Engineer: Let's start with the target. What is it?

Analyst: It is the regulatory subunit (HisZ) of the short, hetero-octameric form of ATP phosphoribosyltransferase, from Campylobacteraceae. The enzyme catalyzes the first step of histidine biosynthesis.

Engineer: Here are the two sequences I have, with an 84-residue minibinder as the starting point.
Target sequence: MEFKNFDGKVYEHEIPIGSRLYFGKIATLKRDIENLASKILLENGFQEIATPYFSYHQHLSVSPTQLLRFSDHANNQVSLRADSTVDVVRIVLRRLKDTEPKRWFYIQPVFKYPSSEFYQIGAELIGETDLAISVKMVKNLFDKLGLKPHLQISHIEIPRIVCRLLNLPISIFEHGEIEKILNQKEEWLKKLAFVNSVKEIDEIYSIVPDELKEPLSEIKRVAELSQCENLRIVPLYYSKMRYYDKLFFRFLSGNDILSGGGNYEIDGIKSSGFGVYVDALLENLKDKNI
Starting binder sequence: MTLIEKVKKDRERNFTNEELIEAIGALVVEAKIKAGSTGVSFEELEEFEKRFEEAIKEYKEDNTDSEYLWKLFDVIYDRVFGRV

This is the structural model for those sequences.
Amino acid sequence: MEFKNFDGKVYEHEIPIGSRLYFGKIATLKRDIENLASKILLENGFQEIATPYFSYHQHLSVSPTQLLRFSDHANNQVSLRADSTVDVVRIVLRRLKDTEPKRWFYIQPVFKYPSSEFYQIGAELIGETDLAISVKMVKNLFDKLGLKPHLQISHIEIPRIVCRLLNLPISIFEHGEIEKILNQKEEWLKKLAFVNSVKEIDEIYSIVPDELKEPLSEIKRVAELSQCENLRIVPLYYSKMRYYDKLFFRFLSGNDILSGGGNYEIDGIKSSGFGVYVDALLENLKDKNI
Amino acid sequence: MTLIEKVKKDRERNFTNEELIEAIGALVVEAKIKAGSTGVSFEELEEFEKRFEEAIKEYKEDNTDSEYLWKLFDVIYDRVFGRV
Repeated sequence: MEFKNFDGKVYEHEIPIGSRLYFGKIATLKRDIENLASKILLENGFQEIATPYFSYHQHLSVSPTQLLRFSDHANNQVSLRADSTVDVVRIVLRRLKDTEPKRWFYIQPVFKYPSSEFYQIGAELIGETDLAISVKMVKNLFDKLGLKPHLQISHIEIPRIVCRLLNLPISIFEHGEIEKILNQKEEWLKKLAFVNSVKEIDEIYSIVPDELKEPLSEIKRVAELSQCENLRIVPLYYSKMRYYDKLFFRFLSGNDILSGGGNYEIDGIKSSGFGVYVDALLENLKDKNI
Repeated sequence: MTLIEKVKKDRERNFTNEELIEAIGALVVEAKIKAGSTGVSFEELEEFEKRFEEAIKEYKEDNTDSEYLWKLFDVIYDRVFGRV
């Protein structure tokens, strides 16, 4: 007997696009990754939290077009969780404010329109802005998994400062119009665009406008403390993410983003956090003897 | 019109080696910004950077291969602005 969907069709894969199935060796590997990450996070003073699948506040960090939305019994808009950070921080600050740990982690999926689901290991360091702590923990996880991804470090304020100094709209960075930036006459800007390393930050430091020196120093500090050999500094990287506002990092392997994090401010509290993208890790580890 | 756009549209090869190197540099920066999400892979970016550094060295040594510069521009352009 063959069962048909509402439209009378039989879908050969039986799983909606973007949804996930884990079984056998892959499910074991997923559990092993999650257990390892939990151990590292617990050893670093984190406590675990599991937030509801349903939320009223996802619009604070995620575009409404990406939300799986519906109405509750009182006609309020509800969505499935598409991003954990805002919900975790709000719950901690409003419900758990008497707890001593400021460090919380979670291992839980997020859901995005139309039928996508993603497993993440997330960590929030509420009231702590030192991103080097996050970078070192994620690097430690990858070292234990036998992965050597590239670390990108950027600072979201640098494109904003450049636009302000040159009287240009931030939409140039939002739309990826980098050649318009490179057409500016300023020699320091051309040199900034090619910076990859701490050494190159040092080489341009004296010629950049003073407003850029603090963000560059912040990048340099995290880069040096990371002790990551596969490091890339990308000063002109800009992201329209709703909450990262200063330092930003990603761990990259090929075309995969394995992890990302940064500084943010939610409910007036300056914090830092990161995510590790379990599905990308599974893809990078499935053929290894680990 | 940007230098990248001018070079792309030039069917007569009216640009100097210095202008080609400048355009390739702009493409490398574009690739660097786009690497790691959609489009350019990190391995591709490393190869582009290596080839660009070699081209600069050859230009400084007065040993530039203009045909190579045009091919390099086209390869990077297609990866940055073309189909994946």
Where does the binder sit, and how do we know what an edit does?

Analyst: It covers a mixed surface. The target offers a greasy patch at Leu182, Ala193 and Phe194, a charged and polar area around His150, Asn196 and Arg232, and exposed backbone near Val195 and Ile233. The binder's helix 2 runs along the first patch and the backbone, while helix 3 covers His150 and Arg232. Near the binder's start, Thr2 and Ile4 meet the target's Glu179. The structures and every effect on binding come from a model's scoring of predicted complexes, not from experiments.

Engineer: First, helix 2. Ile33 packs on the target's Ile178 and Leu236. Is the I33N mutant worth synthesizing if my goal is tighter binding?

Analyst: Yes, likely worth it: binding is predicted to improve, so Asn33 joins the parent sequence. Asn33 still packs on Ile178, and its side chain now hydrogen-bonds to the backbone of Tyr237. A polar side chain can probably use that exposed backbone in a way isoleucine cannot. Lys32, Phe42 and Glu43 also gain modelled contacts.

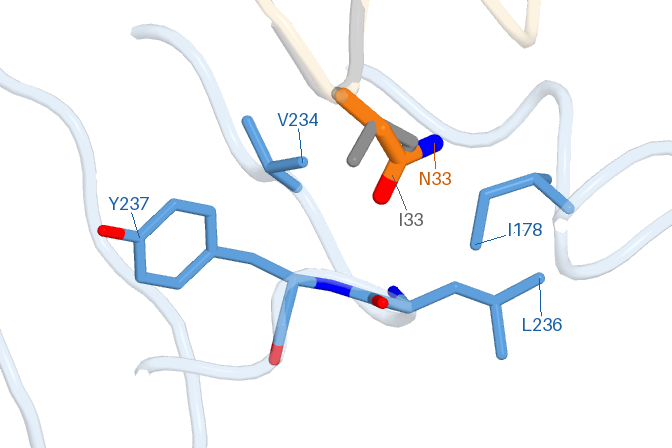
Close-up of I33N, with the old side chain gray, the new one orange and the target's Ile178, Val234, Leu236 and Tyr237 blue. Each close-up shows one of several predicted models, with close polar atoms joined by dashes; the discussion ignores those that don't recur across predictions.

Engineer: Now helix 3, where Leu45 packs on the target's Arg232. Is L45W bad news for binding?

Analyst: Yes, the model expects weaker binding, and Leu45 stays. Trp45 reaches both Asn196 and Arg232, but the neighboring Glu49 loses its salt bridge with Arg232. The bulky ring may gain its contacts at the expense of that charge pair.

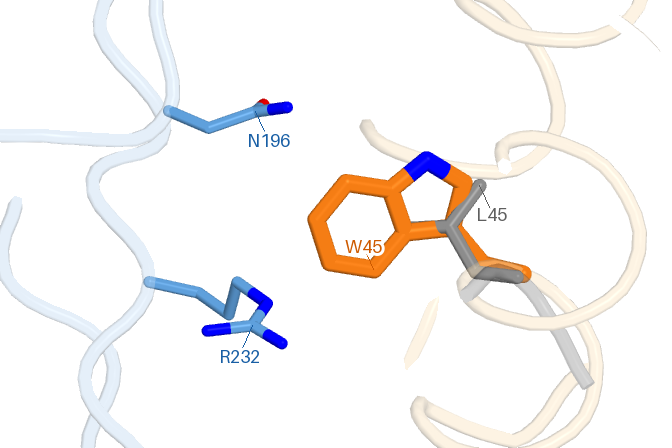
Close-up of L45W with the target's Asn196 and Arg232.

Engineer: Next door, Glu46 hydrogen-bonds to the target's His150 and packs on it. What does E46L do to binding?

Analyst: It is predicted to weaken it, so the parent sequence is unchanged. Leu46 only grazes Arg232 and drops the hydrogen bond to His150. The likely reason is polarity: leucine's side chain cannot hydrogen-bond. Contacts made by Lys32, Gly39 and Phe42 are lost too.

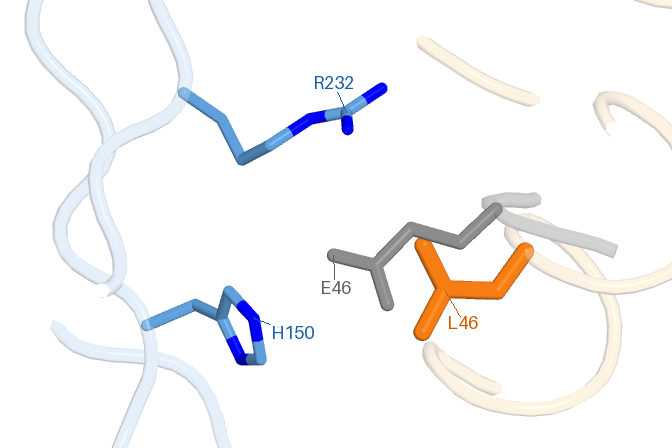
Close-up of E46L with the target's His150 and Arg232.

Engineer: Back on helix 2, Lys34 makes only slight contact with the target's Gly176. Is K34R worth synthesizing?

Analyst: Probably not; predicted binding looks unchanged, and Lys34 is kept. Arg34 touches Gly176 just as lightly. Both side chains are long and positively charged, which fits a neutral result, although Lys32 and Gly39 each lose a hydrogen bond in the model.

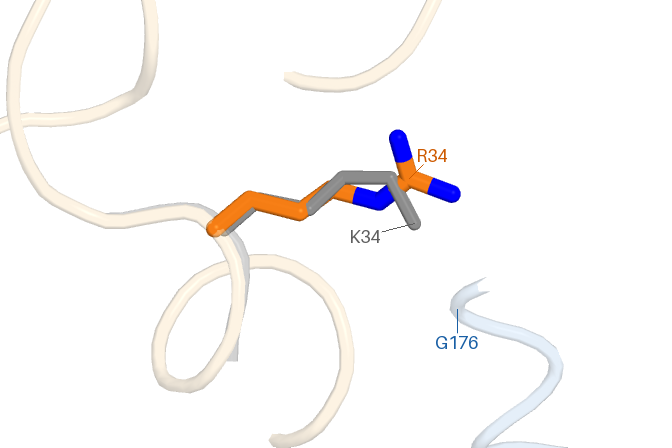
Close-up of K34R with the target's Gly176.

Engineer: Position 45 again, with a polar side chain replacing the leucine that packs on Arg232. Is L45Q bad news?

Analyst: Neither good nor bad, by prediction, so the parent sequence keeps Leu45. Gln45 hydrogen-bonds to Arg232 where leucine packed on it. One kind of contact probably stands in for the other.

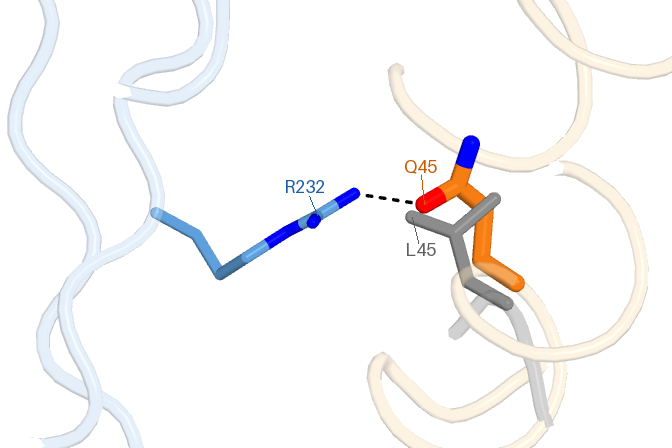
Close-up of L45Q with the target's Arg232.

Engineer: Lys32 looks busy. Its side chain hydrogen-bonds to the backbone of the target's Ala193, Val195 and Ile233 and to Asn196, and it packs on Val234. What does K32R do?

Analyst: It is predicted to weaken binding by a large margin, and Lys32 stays. Arg32 keeps its three backbone hydrogen bonds, adds one to Phe194 and packs on that residue. But it now sits close to the target's Arg232, and two positive charges repel, which is the likely cost. Glu49 also loses its hydrogen bond to Asn196.

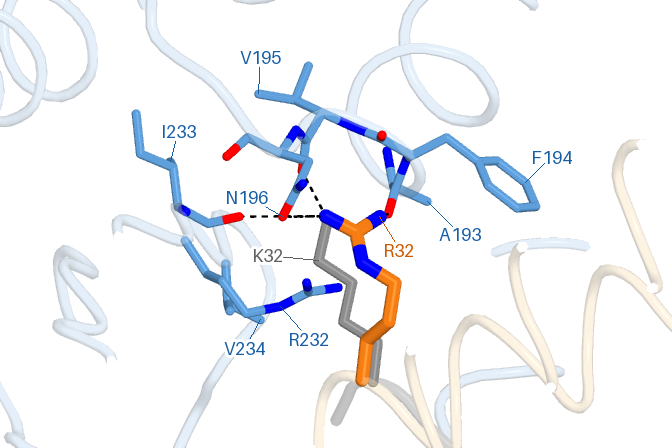
Close-up of K32R with the target's Ala193, Phe194, Val195, Asn196, Arg232, Ile233 and Val234.

Engineer: That brings up Glu49 itself, which hydrogen-bonds to the target's Asn196 and forms a salt bridge with Arg232. Is E49Q worth synthesizing?

Analyst: No, the model predicts weaker binding, and Glu49 remains. Gln49 has only slight contact with Asn196 and Arg232. Glutamine is similar in size but carries no charge, so the salt bridge cannot form; that loss is the probable reason.

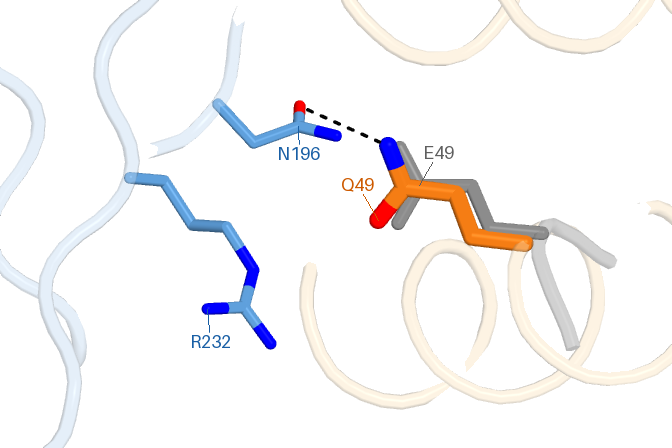
Close-up of E49Q with the target's Asn196 and Arg232.

Engineer: Consider an aromatic at position 32, in place of the lysine and its network of hydrogen bonds. Is K32Y bad news?

Analyst: Yes, very bad news by prediction, and the parent sequence stands. The model cannot settle on a placement for Tyr32, so any new contacts are uncertain. A bulky ring is probably a poor substitute for a slim, flexible chain here.

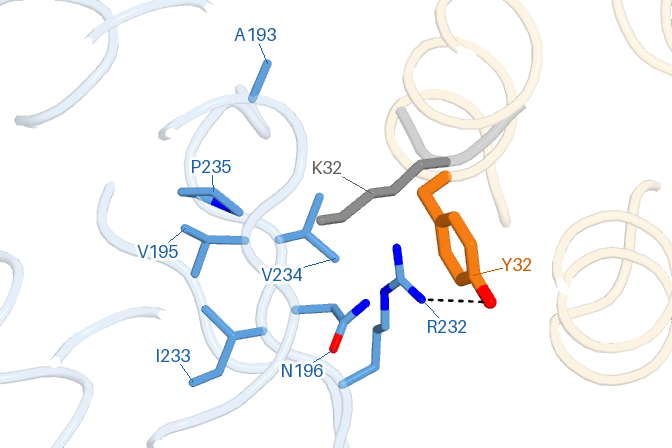
Close-up of K32Y with the target's Ala193, Val195, Asn196, Arg232, Ile233, Val234 and Pro235.

Engineer: At the start of helix 3, Phe42 packs on the target's His150, Gln152, Arg232 and Leu252. What does F42I do to binding?

Analyst: Nothing notable; predicted binding holds steady, and Phe42 is kept. Ile42 still packs on His150 and Arg232, and its backbone gains a hydrogen bond with the backbone of Gly254. Isoleucine is smaller but still hydrophobic, which may be enough to hold the core of the contact.

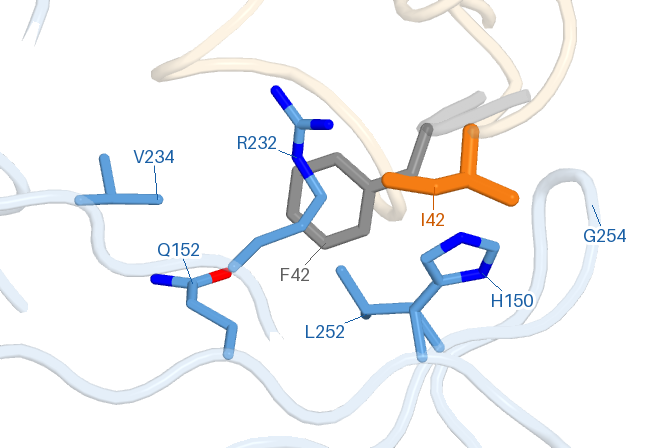
Close-up of F42I with the target's His150, Gln152, Arg232, Val234, Leu252 and Gly254.

Engineer: In helix 1, Ile4 packs on the target's Glu179, and its backbone hydrogen-bonds to the same residue. Is I4V worth synthesizing?

Analyst: No, binding is expected to weaken, so Ile4 stays. Val4 keeps both contacts. Valine is slightly smaller, but the local picture doesn't really explain the drop. Lys32 and Gly39 each lose a hydrogen bond elsewhere, which may or may not matter.

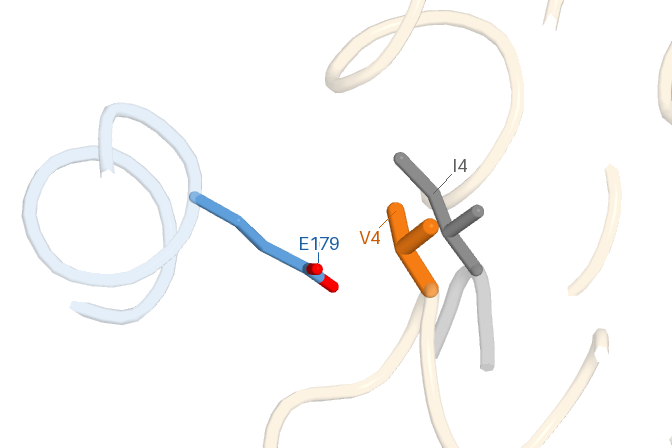
Close-up of I4V with the target's Glu179.

Engineer: Gly25, in helix 2, is at the edge and only brushes the target's Phe194. Is G25S bad news?

Analyst: Neither good nor bad, according to the model, and Gly25 is retained. Ser25 brushes Phe194 in the same way. The added side chain is small, so a minor effect is plausible, even with one hydrogen bond each lost from Lys32 and Glu49.

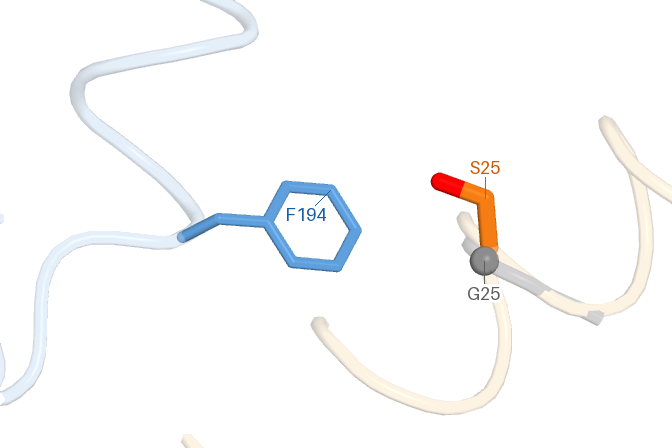
Close-up of G25S with the target's Phe194.

Engineer: Glu43, in helix 3, packs on the target's His150. What does E43H do?

Analyst: It is predicted to weaken binding greatly, and Glu43 stays. His43 makes no lasting contact with the target. Losing glutamate's negative charge beside His150 probably hurts, though the contacts alone do not account for so large a drop.

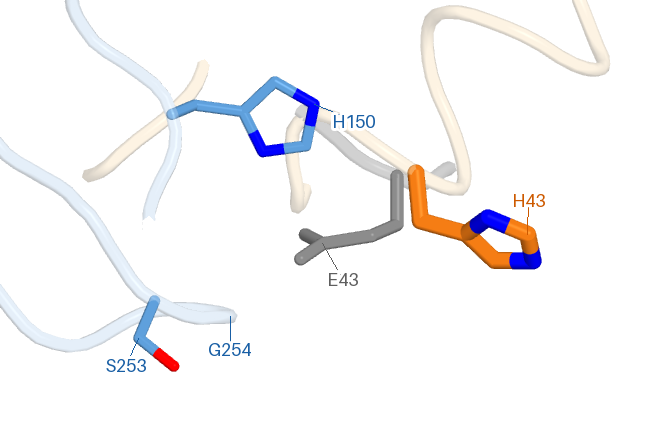
Close-up of E43H with the target's His150, Ser253 and Gly254.

Engineer: Position 45 once more: methionine for the leucine that packs on Arg232. Is L45M worth synthesizing?

Analyst: No, the model predicts much weaker binding, and Leu45 remains. That is puzzling, because Met45 still packs on Arg232 and is also hydrophobic. The only other change seen is a lost hydrogen bond from Lys32 to the backbone of Ala193. The contacts leave the size of this drop unexplained.

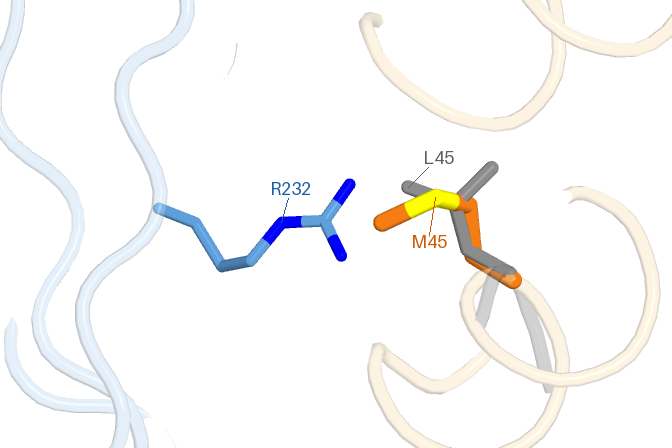
Close-up of L45M with the target's Arg232.

Engineer: And position 32 with a neutral polar side chain, replacing the lysine that hydrogen-bonds to the Ala193, Val195 and Ile233 backbone and to Asn196. Is K32Q bad news?

Analyst: No, it's good news: binding is predicted to improve, and Gln32 enters the parent sequence alongside Asn33. Gln32 makes fewer hydrogen bonds, keeping the one to the Val195 backbone and adding one to Arg232, and it still packs on Val234. The likely gain is in charge: a neutral side chain can pair with Arg232 without repelling it.

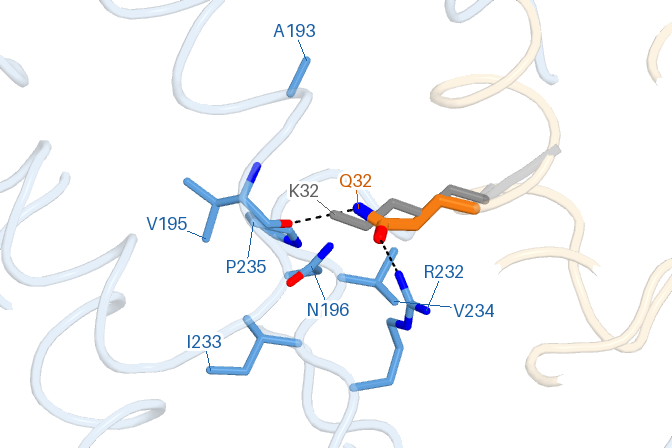
Close-up of K32Q with the target's Ala193, Val195, Asn196, Arg232, Ile233, Val234 and Pro235.

Engineer: Further along helix 3, Phe52 packs on the target's Phe194. What does F52Y do to binding?

Analyst: It is predicted to weaken it, so Phe52 stays. Tyr52 still packs on Phe194, and Glu30 even gains packing on Ile178. The added hydroxyl may be unwelcome beside a greasy residue, but the contacts do not prove that.

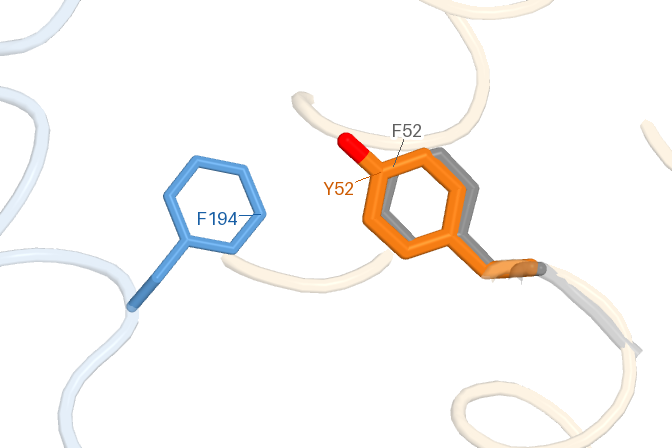
Close-up of F52Y with the target's Phe194.

Engineer: Ile56, also in helix 3, has no steady contact with the target. Is I56V worth synthesizing?

Analyst: Probably not; predicted binding looks unchanged, and Ile56 is kept. Val56 has no steady contact either. A small trim between two hydrophobic residues away from the interface would be expected to matter little.

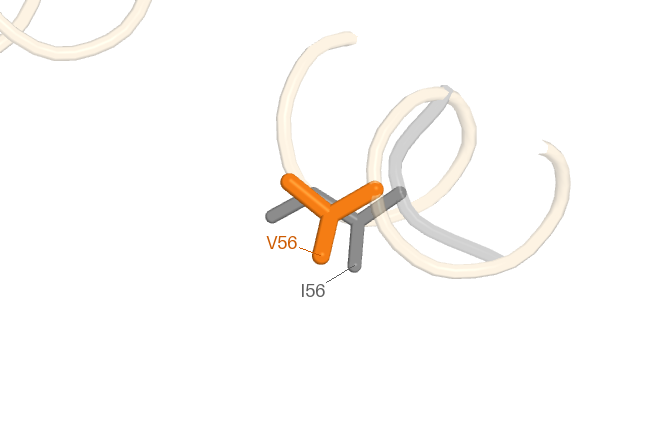
Close-up of I56V, with no target residue close enough to be drawn.

Engineer: So which design comes out best?

Analyst: The parent sequence carrying I33N + K32Q, predicted to bind far better than the starting design.
Final binder sequence: MTLIEKVKKDRERNFTNEELIEAIGALVVEAQNKAGSTGVSFEELEEFEKRFEEAIKEYKEDNTDSEYLWKLFDVIYDRVFGRV

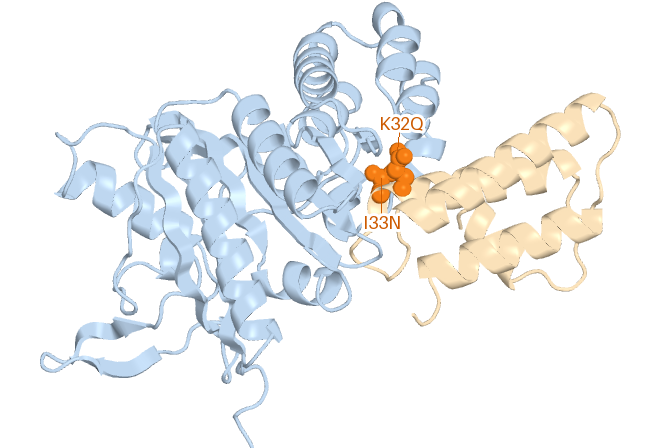
The whole final complex, with the target pale blue, the binder pale orange and the side chains that differ from the start shown as orange spheres.

Engineer: What does this target want from a binder?

Analyst: The predictions favor matching each part of the surface. Around Arg232 and His150, they favor acidic side chains: Glu49 and Glu46 both pair with Arg232 in the final model, and Glu43 packs on His150. Every replacement tried at those three positions is predicted to do worse.

Position 32 favors a slim, neutral, polar side chain. Glutamine is predicted to beat lysine, while arginine and tyrosine fall far behind, so avoid extra positive charge or a bulky ring there. At position 33, asparagine, which can reach the Tyr237 backbone, is favored over isoleucine.

The greasy contacts want hydrophobic side chains. Phe52 against Phe194 is preferred to tyrosine, and Ile4 against Glu179 to valine, though the second preference is poorly explained. Position 42 tolerates either phenylalanine or isoleucine.

Position 45 resists a simple rule: in the predictions, leucine and glutamine look equal, while tryptophan and methionine look worse. Treat it with caution. Positions 25, 34 and 56 barely respond to the mild edits tried, so they are unlikely places to look for large gains.